# Shaping a minibinder against a bacterial phosphatase-domain protein

The target was a bacterial phosphotyrosine protein phosphatase I domain-containing protein.

Target sequence: MRTPLPTVLFVCTGNTCRSPMAAALFEAYARRAGREDVRAESAGISAREGLSAAAEAHRALDGVASLASHRARRVDAPLVERADLVVGLTRDHALRLRAIYPSAASRIISFADLPGGANVSDPYLLEQPVYDQTRRHLERLFPVLLAELDHRAARARRKRIRGEGEGKSGA

Starting binder sequence: NLGLSFEERQQHLPQGADSIRIETKDRRLRRAAQRVLRAHERLVRRGEMNERRLARAMRRLRRTARRAYEEQEAQ

Predicted starting complex, target first:
Amino acid sequence: MRTPLPTVLFVCTGNTCRSPMAAALFEAYARRAGREDVRAESAGISAREGLSAAAEAHRALDGVASLASHRARRVDAPLVERADLVVGLTRDHALRLRAIYPSAASRIISFADLPGGANVSDPYLLEQPVYDQTRRHLERLFPVLLAELDHRAARARRKRIRGEGEGKSGA
Amino acid sequence: NLGLSFEERQQHLPQGADSIRIETKDRRLRRAAQRVLRAHERLVRRGEMNERRLARAMRRLRRTARRAYEEQEAQ
């Protein structure tokens, strides 16, 4: 693949539960919708690097997607620059990300900003049904999220075709 | 496809409690998370098996986290 793929970056605090679930589930959703061209990544604002995903997160995704290769990482500028859309799992995540990456602020939203959306609560320490509900919450919003990603990618491609794109638009 | 090992679950504890501490506006939940972090630090730093103190702190954190979660879902 030589052409940049539409990319969404999901961000939570620790990158062991919500955001790795979101990324793996979104790619699986996109594939089922015929979109093998979509990339999803995840990171944490205050992540301890190298941790695997929580066991309950692995189980919530059984049969749909794998977190086996996931390793927690901190959000950084290269990740944000590569993403067409950055999605915080809560409004507070999006607020913090905009403070850290102000040049990317127009590309940063939260799940709560999506039509019909709400903050995605931290499931850590709670039983498996809570992780399963977290998965359902995320999946309910994926059609809206994919549409949002497509709108942003189409605008960026239109600008490139016309030759009027800004040199800093991807920052 | 197997779950995390016991060691990996222990290493997740500081991250999970710290994430709760950072994100919550609930004072009781924040204090419960802080207690877990302190209990875990003492266990690691001193090499002491004060598992009863950590277990009590974890039970309180789990209970408080469930209550906070249920309140958020009701909104």

All structures and outcomes here came from comparing computed models, and none was measured.

## Helix 1 and the target loops around Thr13 and Arg48

The first candidate, Pro14Ala in the binder's helix 1, was expected to help and became the running best. Alanine lay against target Arg48 as proline had, while new hydrogen bonds joined binder Glu8 to target Ser52 and binder Gln11 to target Arg48. Restoring the backbone NH that proline lacks may have let the helix settle better.

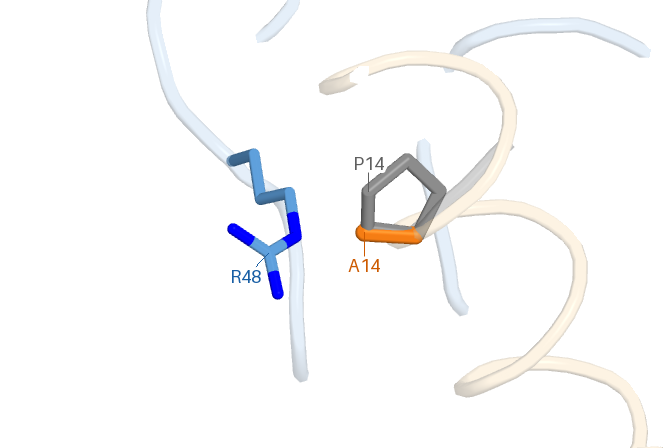
Pro14Ala beside target Arg48, with the old side chain gray, the new one orange and the target blue. Here and below, any dashes link polar atoms that lie close in one sampled model; the text goes by what most predictions agree on, which may be fewer bonds.

Gln15Leu + Ile22Lys was expected to hurt badly, and the binder could no longer be placed reliably. Binder Gln15 had hydrogen-bonded to the backbone of target Ser46 and Arg48, which leucine's side chain cannot do. Lysine also risked repelling target Arg96, so either mutation could have been responsible.

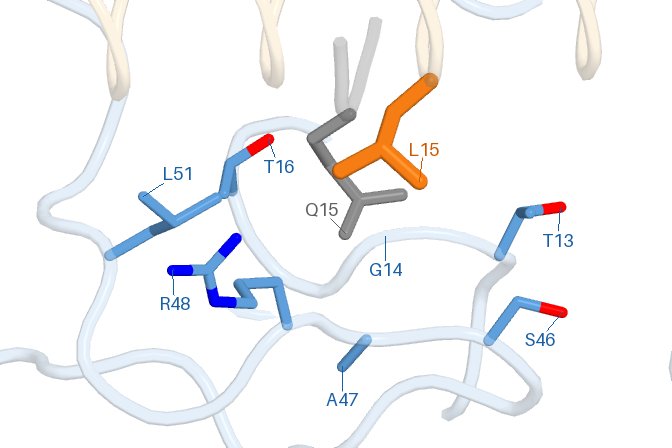
Gln15Leu among target Gly14, Ser46, Arg48 and Leu51.

Gly16Glu + Glu23Gln + Gln72Arg was also expected to hurt greatly, leaving the binding geometry uncertain. Binder Glu23 had formed a salt bridge with target Arg18, while binder Gly16 and Gln72 had only grazed the target. Glutamate at 16 may have crowded target Tyr124, but the effects could not be separated.

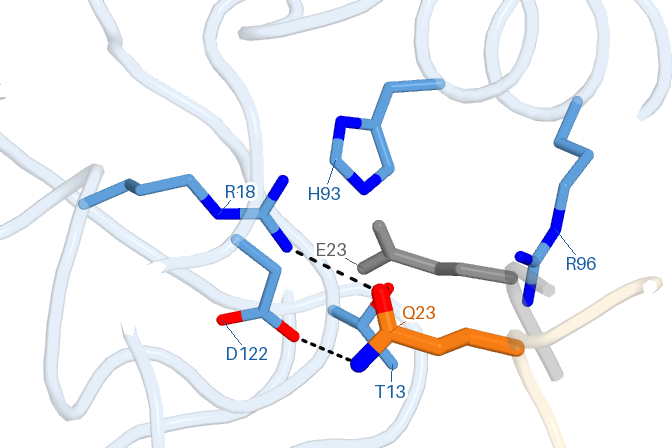
Glu23Gln near target Thr13, Arg18, His93 and Asp122.

With Gln15Arg + Arg66Trp, the expected harm was again large, and no dependable complex emerged. Arginine may have been too long for binder Gln15's niche, and tryptophan could not keep the salt bridge from helix 3 to target Glu127.

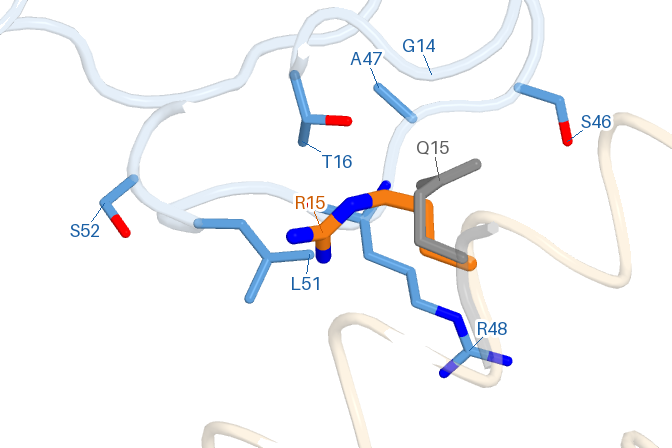
Gln15Arg laid onto the earlier design's pose, near target Ser46, Arg48 and Leu51.

His12Phe + Arg62Ile was expected to hurt severely and left the binder's placement unresolved. Binder His12 had hydrogen-bonded to target Ser52, whereas binder Arg62 only brushed target Leu125. Losing the polar ring seemed the likelier cause, though it was not isolated.

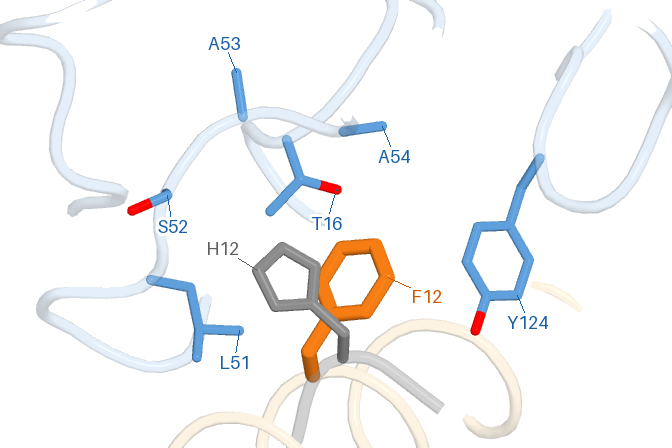
His12Phe beside target Thr16, Leu51, Ser52 and Tyr124.

Glu8Leu + Glu23Asp + Arg66His was expected to do substantial harm. Binder Asp23 still paired with target Arg18 and added target Arg96, but binder Leu8 gave up the bonds to target Ser52, and binder His66 reduced the salt bridge with target Glu127 to a hydrogen bond. Contacts from binder Gln11 and Ala14 vanished too, suggesting that helix 1 had shifted.

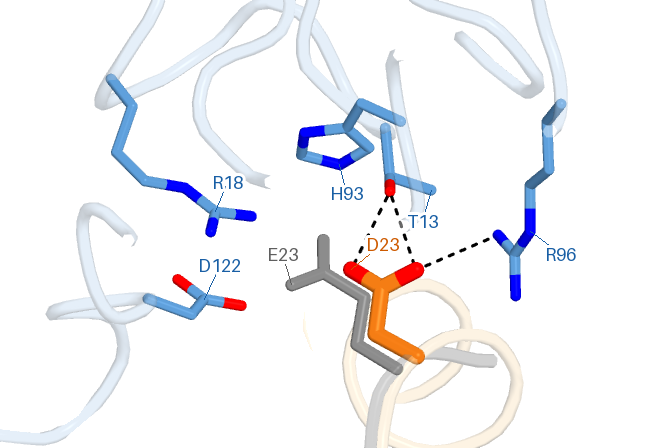
Glu23Asp among target Thr13, Arg18, Arg96 and Asp122.

The candidate Gln11Glu + Ser19Glu + Ile22Glu was expected to hurt. Binder Glu11 and Glu22 gained salt bridges to target Arg48 and Arg96, respectively, but binder Glu19 brought a negative charge near target Asp122. Repulsion and the cost of stripping water from charged groups may have outweighed the gains.

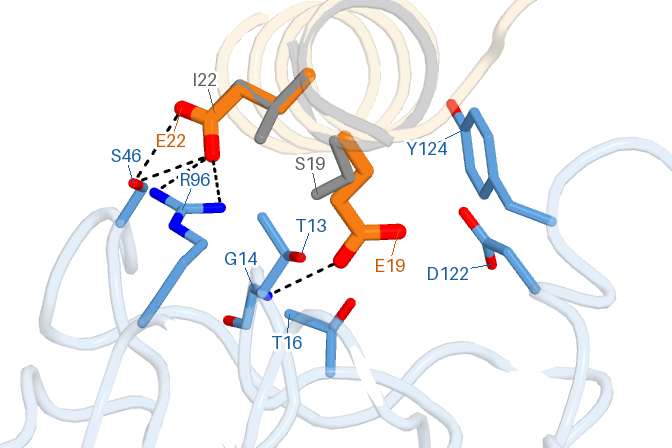
Ser19Glu and Ile22Glu near target Thr13, Ser46, Arg96 and Asp122.

On its own, Gln11Ile was expected to hurt greatly. Glutamine had hydrogen-bonded to target Arg48 and rested against target Leu51. A β-branched side chain may have fitted this helical site poorly, but there was no trustworthy complex to confirm it.

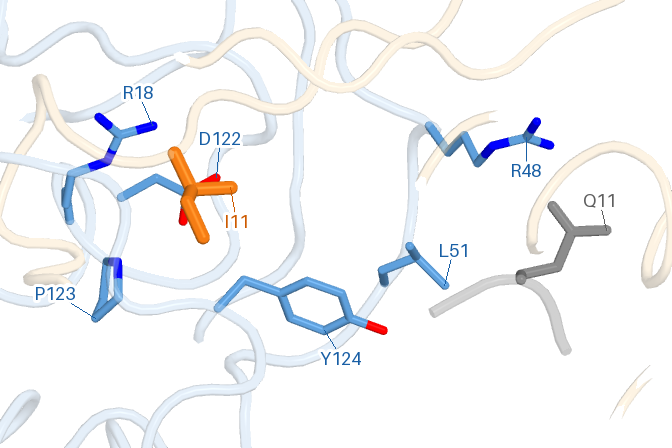
Gln11Ile laid onto the earlier design's pose, near target Arg48 and Leu51.

## Helix 3 and target Leu125

Arg62Lys was expected to make little difference, so the running best still carried only Pro14Ala. Both side chains were positively charged and only skimmed target Leu125, with lysine also just reaching target Glu127.

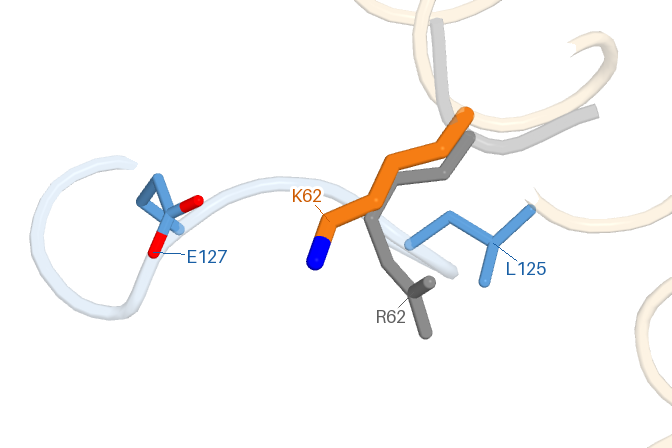
Arg62Lys beside target Leu125 and Glu127.

Lys25His + Leu61Ile was expected to help greatly, and both mutations joined the running best. Binder Ile61 met target Leu125 as leucine had, and in a binder loop His25 grazed target Asp92 where lysine had made no lasting contact. Elsewhere, binder His12 gained packing and hydrogen bonds with target Tyr124, while some bonds to target Ser52 and Arg48 disappeared. The local contacts did not explain the gain, which may have come from a reseating of the binder.

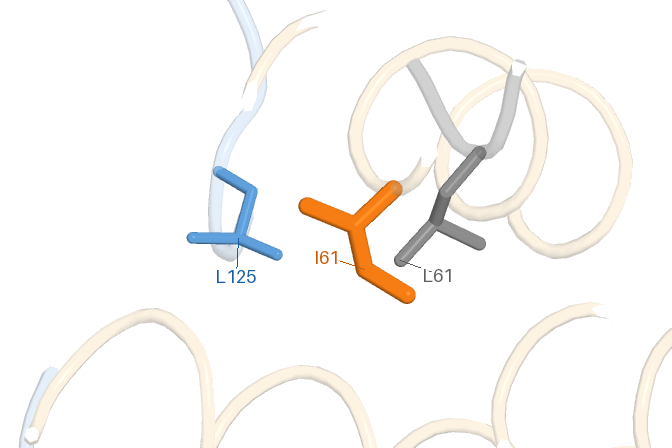
Leu61Ile against target Leu125.

## Both helices around target Thr13 and Asp122

Gln11Gly + Ser19Asn + Ile22Phe was expected to help and became the running best. Where serine had made only glancing contact, binder Asn19 lay against target Thr13 and Tyr124 and hydrogen-bonded to target Asp122. Binder Phe22 extended isoleucine's contact with target Thr13 across target Ile45, Ser46 and Arg96, while binder Gly11 largely let go of target Leu51. An amide beside an acid and a broad ring plausibly suited this surface, but neither could be credited alone.

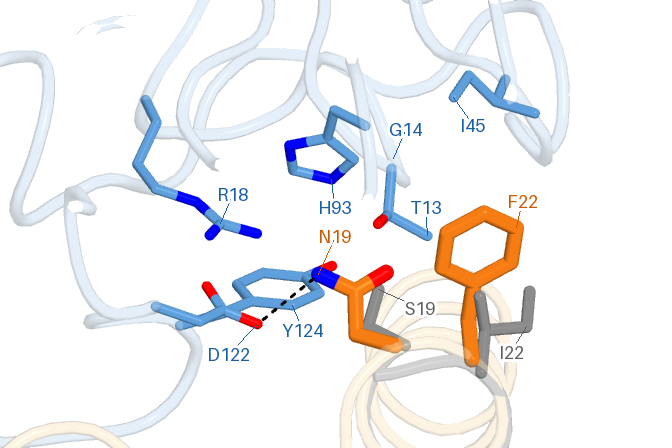
Ile22Phe and Ser19Asn among target Thr13, Ile45, Asp122 and Tyr124.

Considerable harm was expected from Leu2Val + Gly11Pro + Glu23Arg. Binder Arg23 paired with target Asp122 but abandoned glutamate's links to target Thr13 and Arg18, and binder Val2 scarcely reached target Ala55. Proline may also have distorted helix 1, since binder Glu8 lost its bonds to target Ser52.

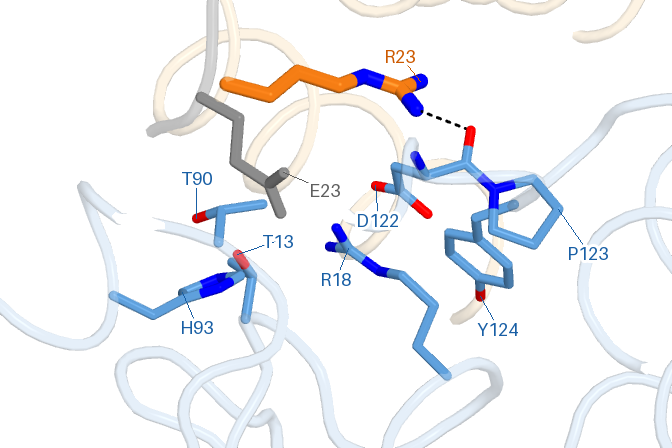
Glu23Arg near target Thr13, Arg18 and Asp122.

Tyr69Trp in helix 3 was expected to be neutral and was not kept. Tryptophan covered target Ser121, Leu126 and Val130 much as tyrosine had, so the larger ring apparently added nothing.

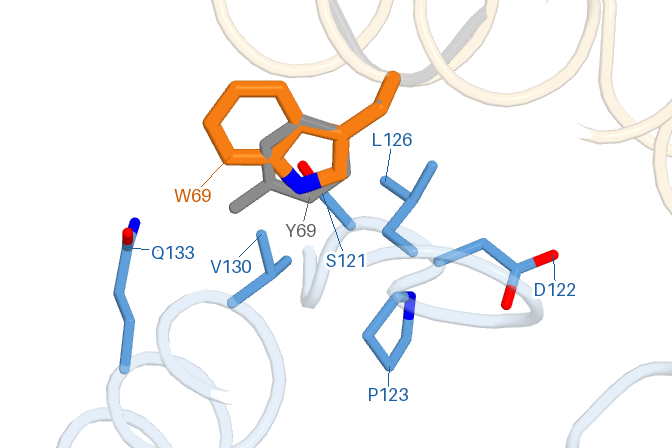
Tyr69Trp beside target Ser121, Leu126 and Val130.

Glu8Ala + Gly16Asp + Glu23Arg was expected to hurt badly. Binder Arg23 again paired with target Asp122, this time close to the positive charge of target Arg18. Binder Asp16 pressed against target Tyr124 and Leu125, binder Ala8 could not bond to target Ser52, and binder His12 lost several contacts. Filling the space left by glycine may have displaced the helix.

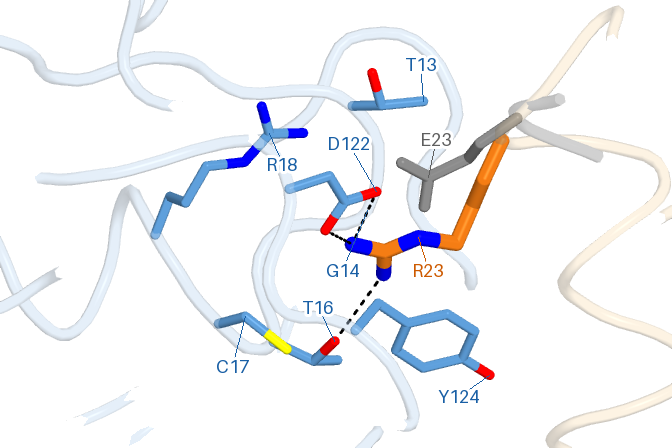
Glu23Arg near target Thr13, Arg18, Asp122 and Tyr124, with the old binder laid onto the new pose.

Glu23Gln + Glu73Gln was expected neither to help nor to hurt, and the running best stood. Binder Gln23 traded the salt bridge for hydrogen bonds to target Arg18 and Asp122 while still holding target Thr13, and binder Gln73 kept the bond to target Ser121. Relief of repulsion from target Asp122 may have offset the lost charge pair. This result also shifted suspicion onto Glu23Gln's earlier companions, Gly16Glu and Gln72Arg.

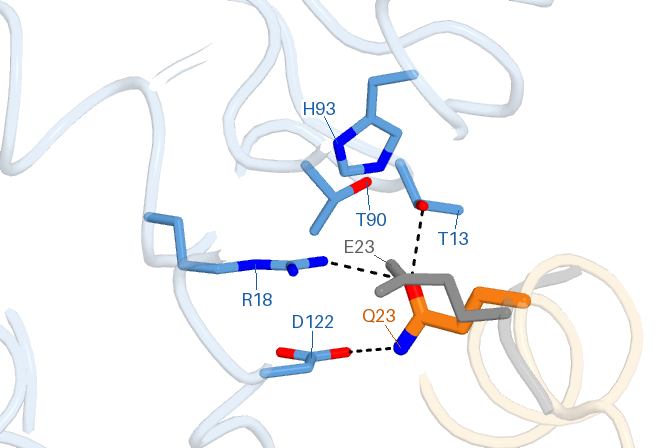
Glu23Gln among target Thr13, Arg18 and Asp122.

Little change was expected from Phe22Leu + Tyr69Leu, which was set aside. Binder Leu22 kept only a trace of the ring's packing, while binder Leu69 still met target Leu126 and Val130. A new hydrogen bond from binder His25 to target Asp92 may have compensated.

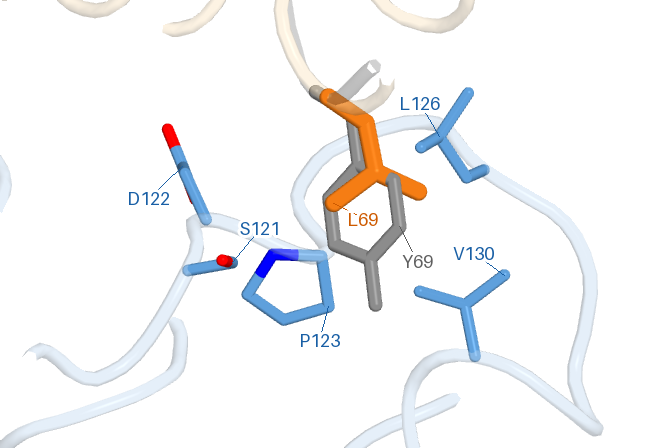
Tyr69Leu beside target Leu126 and Val130.

Phe22Met + Glu23Asp + Arg66Phe was likewise expected to be neutral and was not adopted. Binder Met22 retained contact with target Thr13 and Ser46, and binder Asp23 formed salt bridges to target Arg18 and Arg96. The added pair perhaps balanced the one with target Glu127 that binder Phe66 lost.

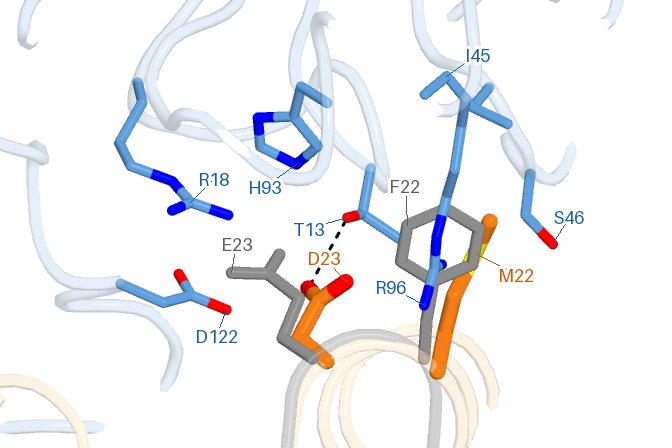
Glu23Asp and Phe22Met among target Thr13, Arg18, Ser46 and Arg96.

Glu23Asn + Arg66Ile + Glu73Tyr was expected to hurt. Binder Asn23 bonded to target Asp122 but no longer to target Thr13 or Arg18, possibly because it had neither glutamine's reach nor aspartate's charge. Helix 3 also lost its salt bridge to target Glu127 and hydrogen bond to target Ser121, so the cause may have been shared.

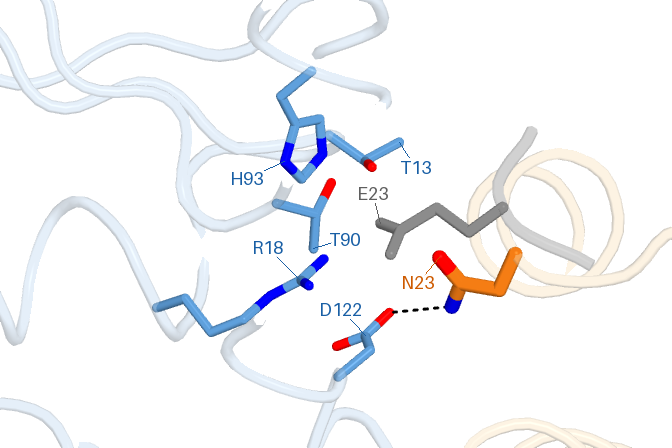
Glu23Asn near target Thr13, Arg18 and Asp122.

## The whole interface

The best design overall carried Gln11Gly + Pro14Ala + Ser19Asn + Ile22Phe + Lys25His + Leu61Ile. Its interface was modelled with confidence and predicted to be far better than the starting one.

Final binder sequence: NLGLSFEERQGHLAQGADNIRFETHDRRLRRAAQRVLRAHERLVRRGEMNERRLARAMRRIRRTARRAYEEQEAQ

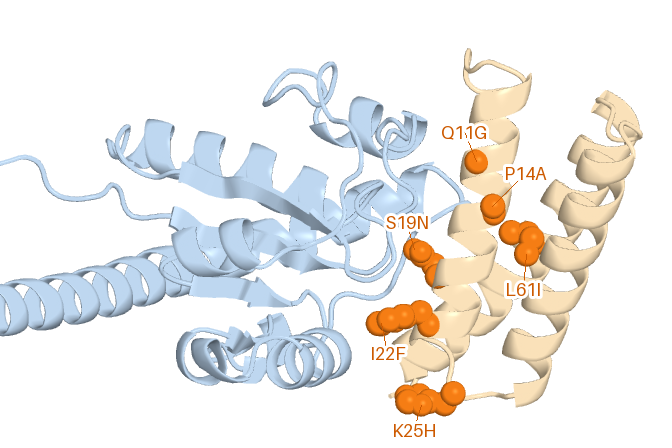
The final complex, with the target pale blue, the binder pale orange and the side chains that differ from the start as orange spheres.

On binder helix 1, the predictions favored polar side chains that could bond to the target's loops: His12 to target Ser52 and Tyr124, Gln15 to the backbone of target Ser46 and Arg48, and Asn19 to target Asp122. Binder position 23 suited glutamate, glutamine or, in one combination, aspartate, each engaging target Thr13 and Arg18. Alanine was preferred to proline at 14, and 22 accepted several hydrophobic side chains.

On binder helix 3, they favored hydrophobic cover, with Met58 and Ile61 against target Leu125 and an aromatic ring or leucine at 69 against target Leu126 and Val130. Binder Arg66's salt bridge appeared replaceable.

The predictions argued against isoleucine at binder position 11. With less certainty, because these mutations came in groups, they also disfavored replacing His12 or Gln15, placing acids at 16 or 19, and putting arginine at 23.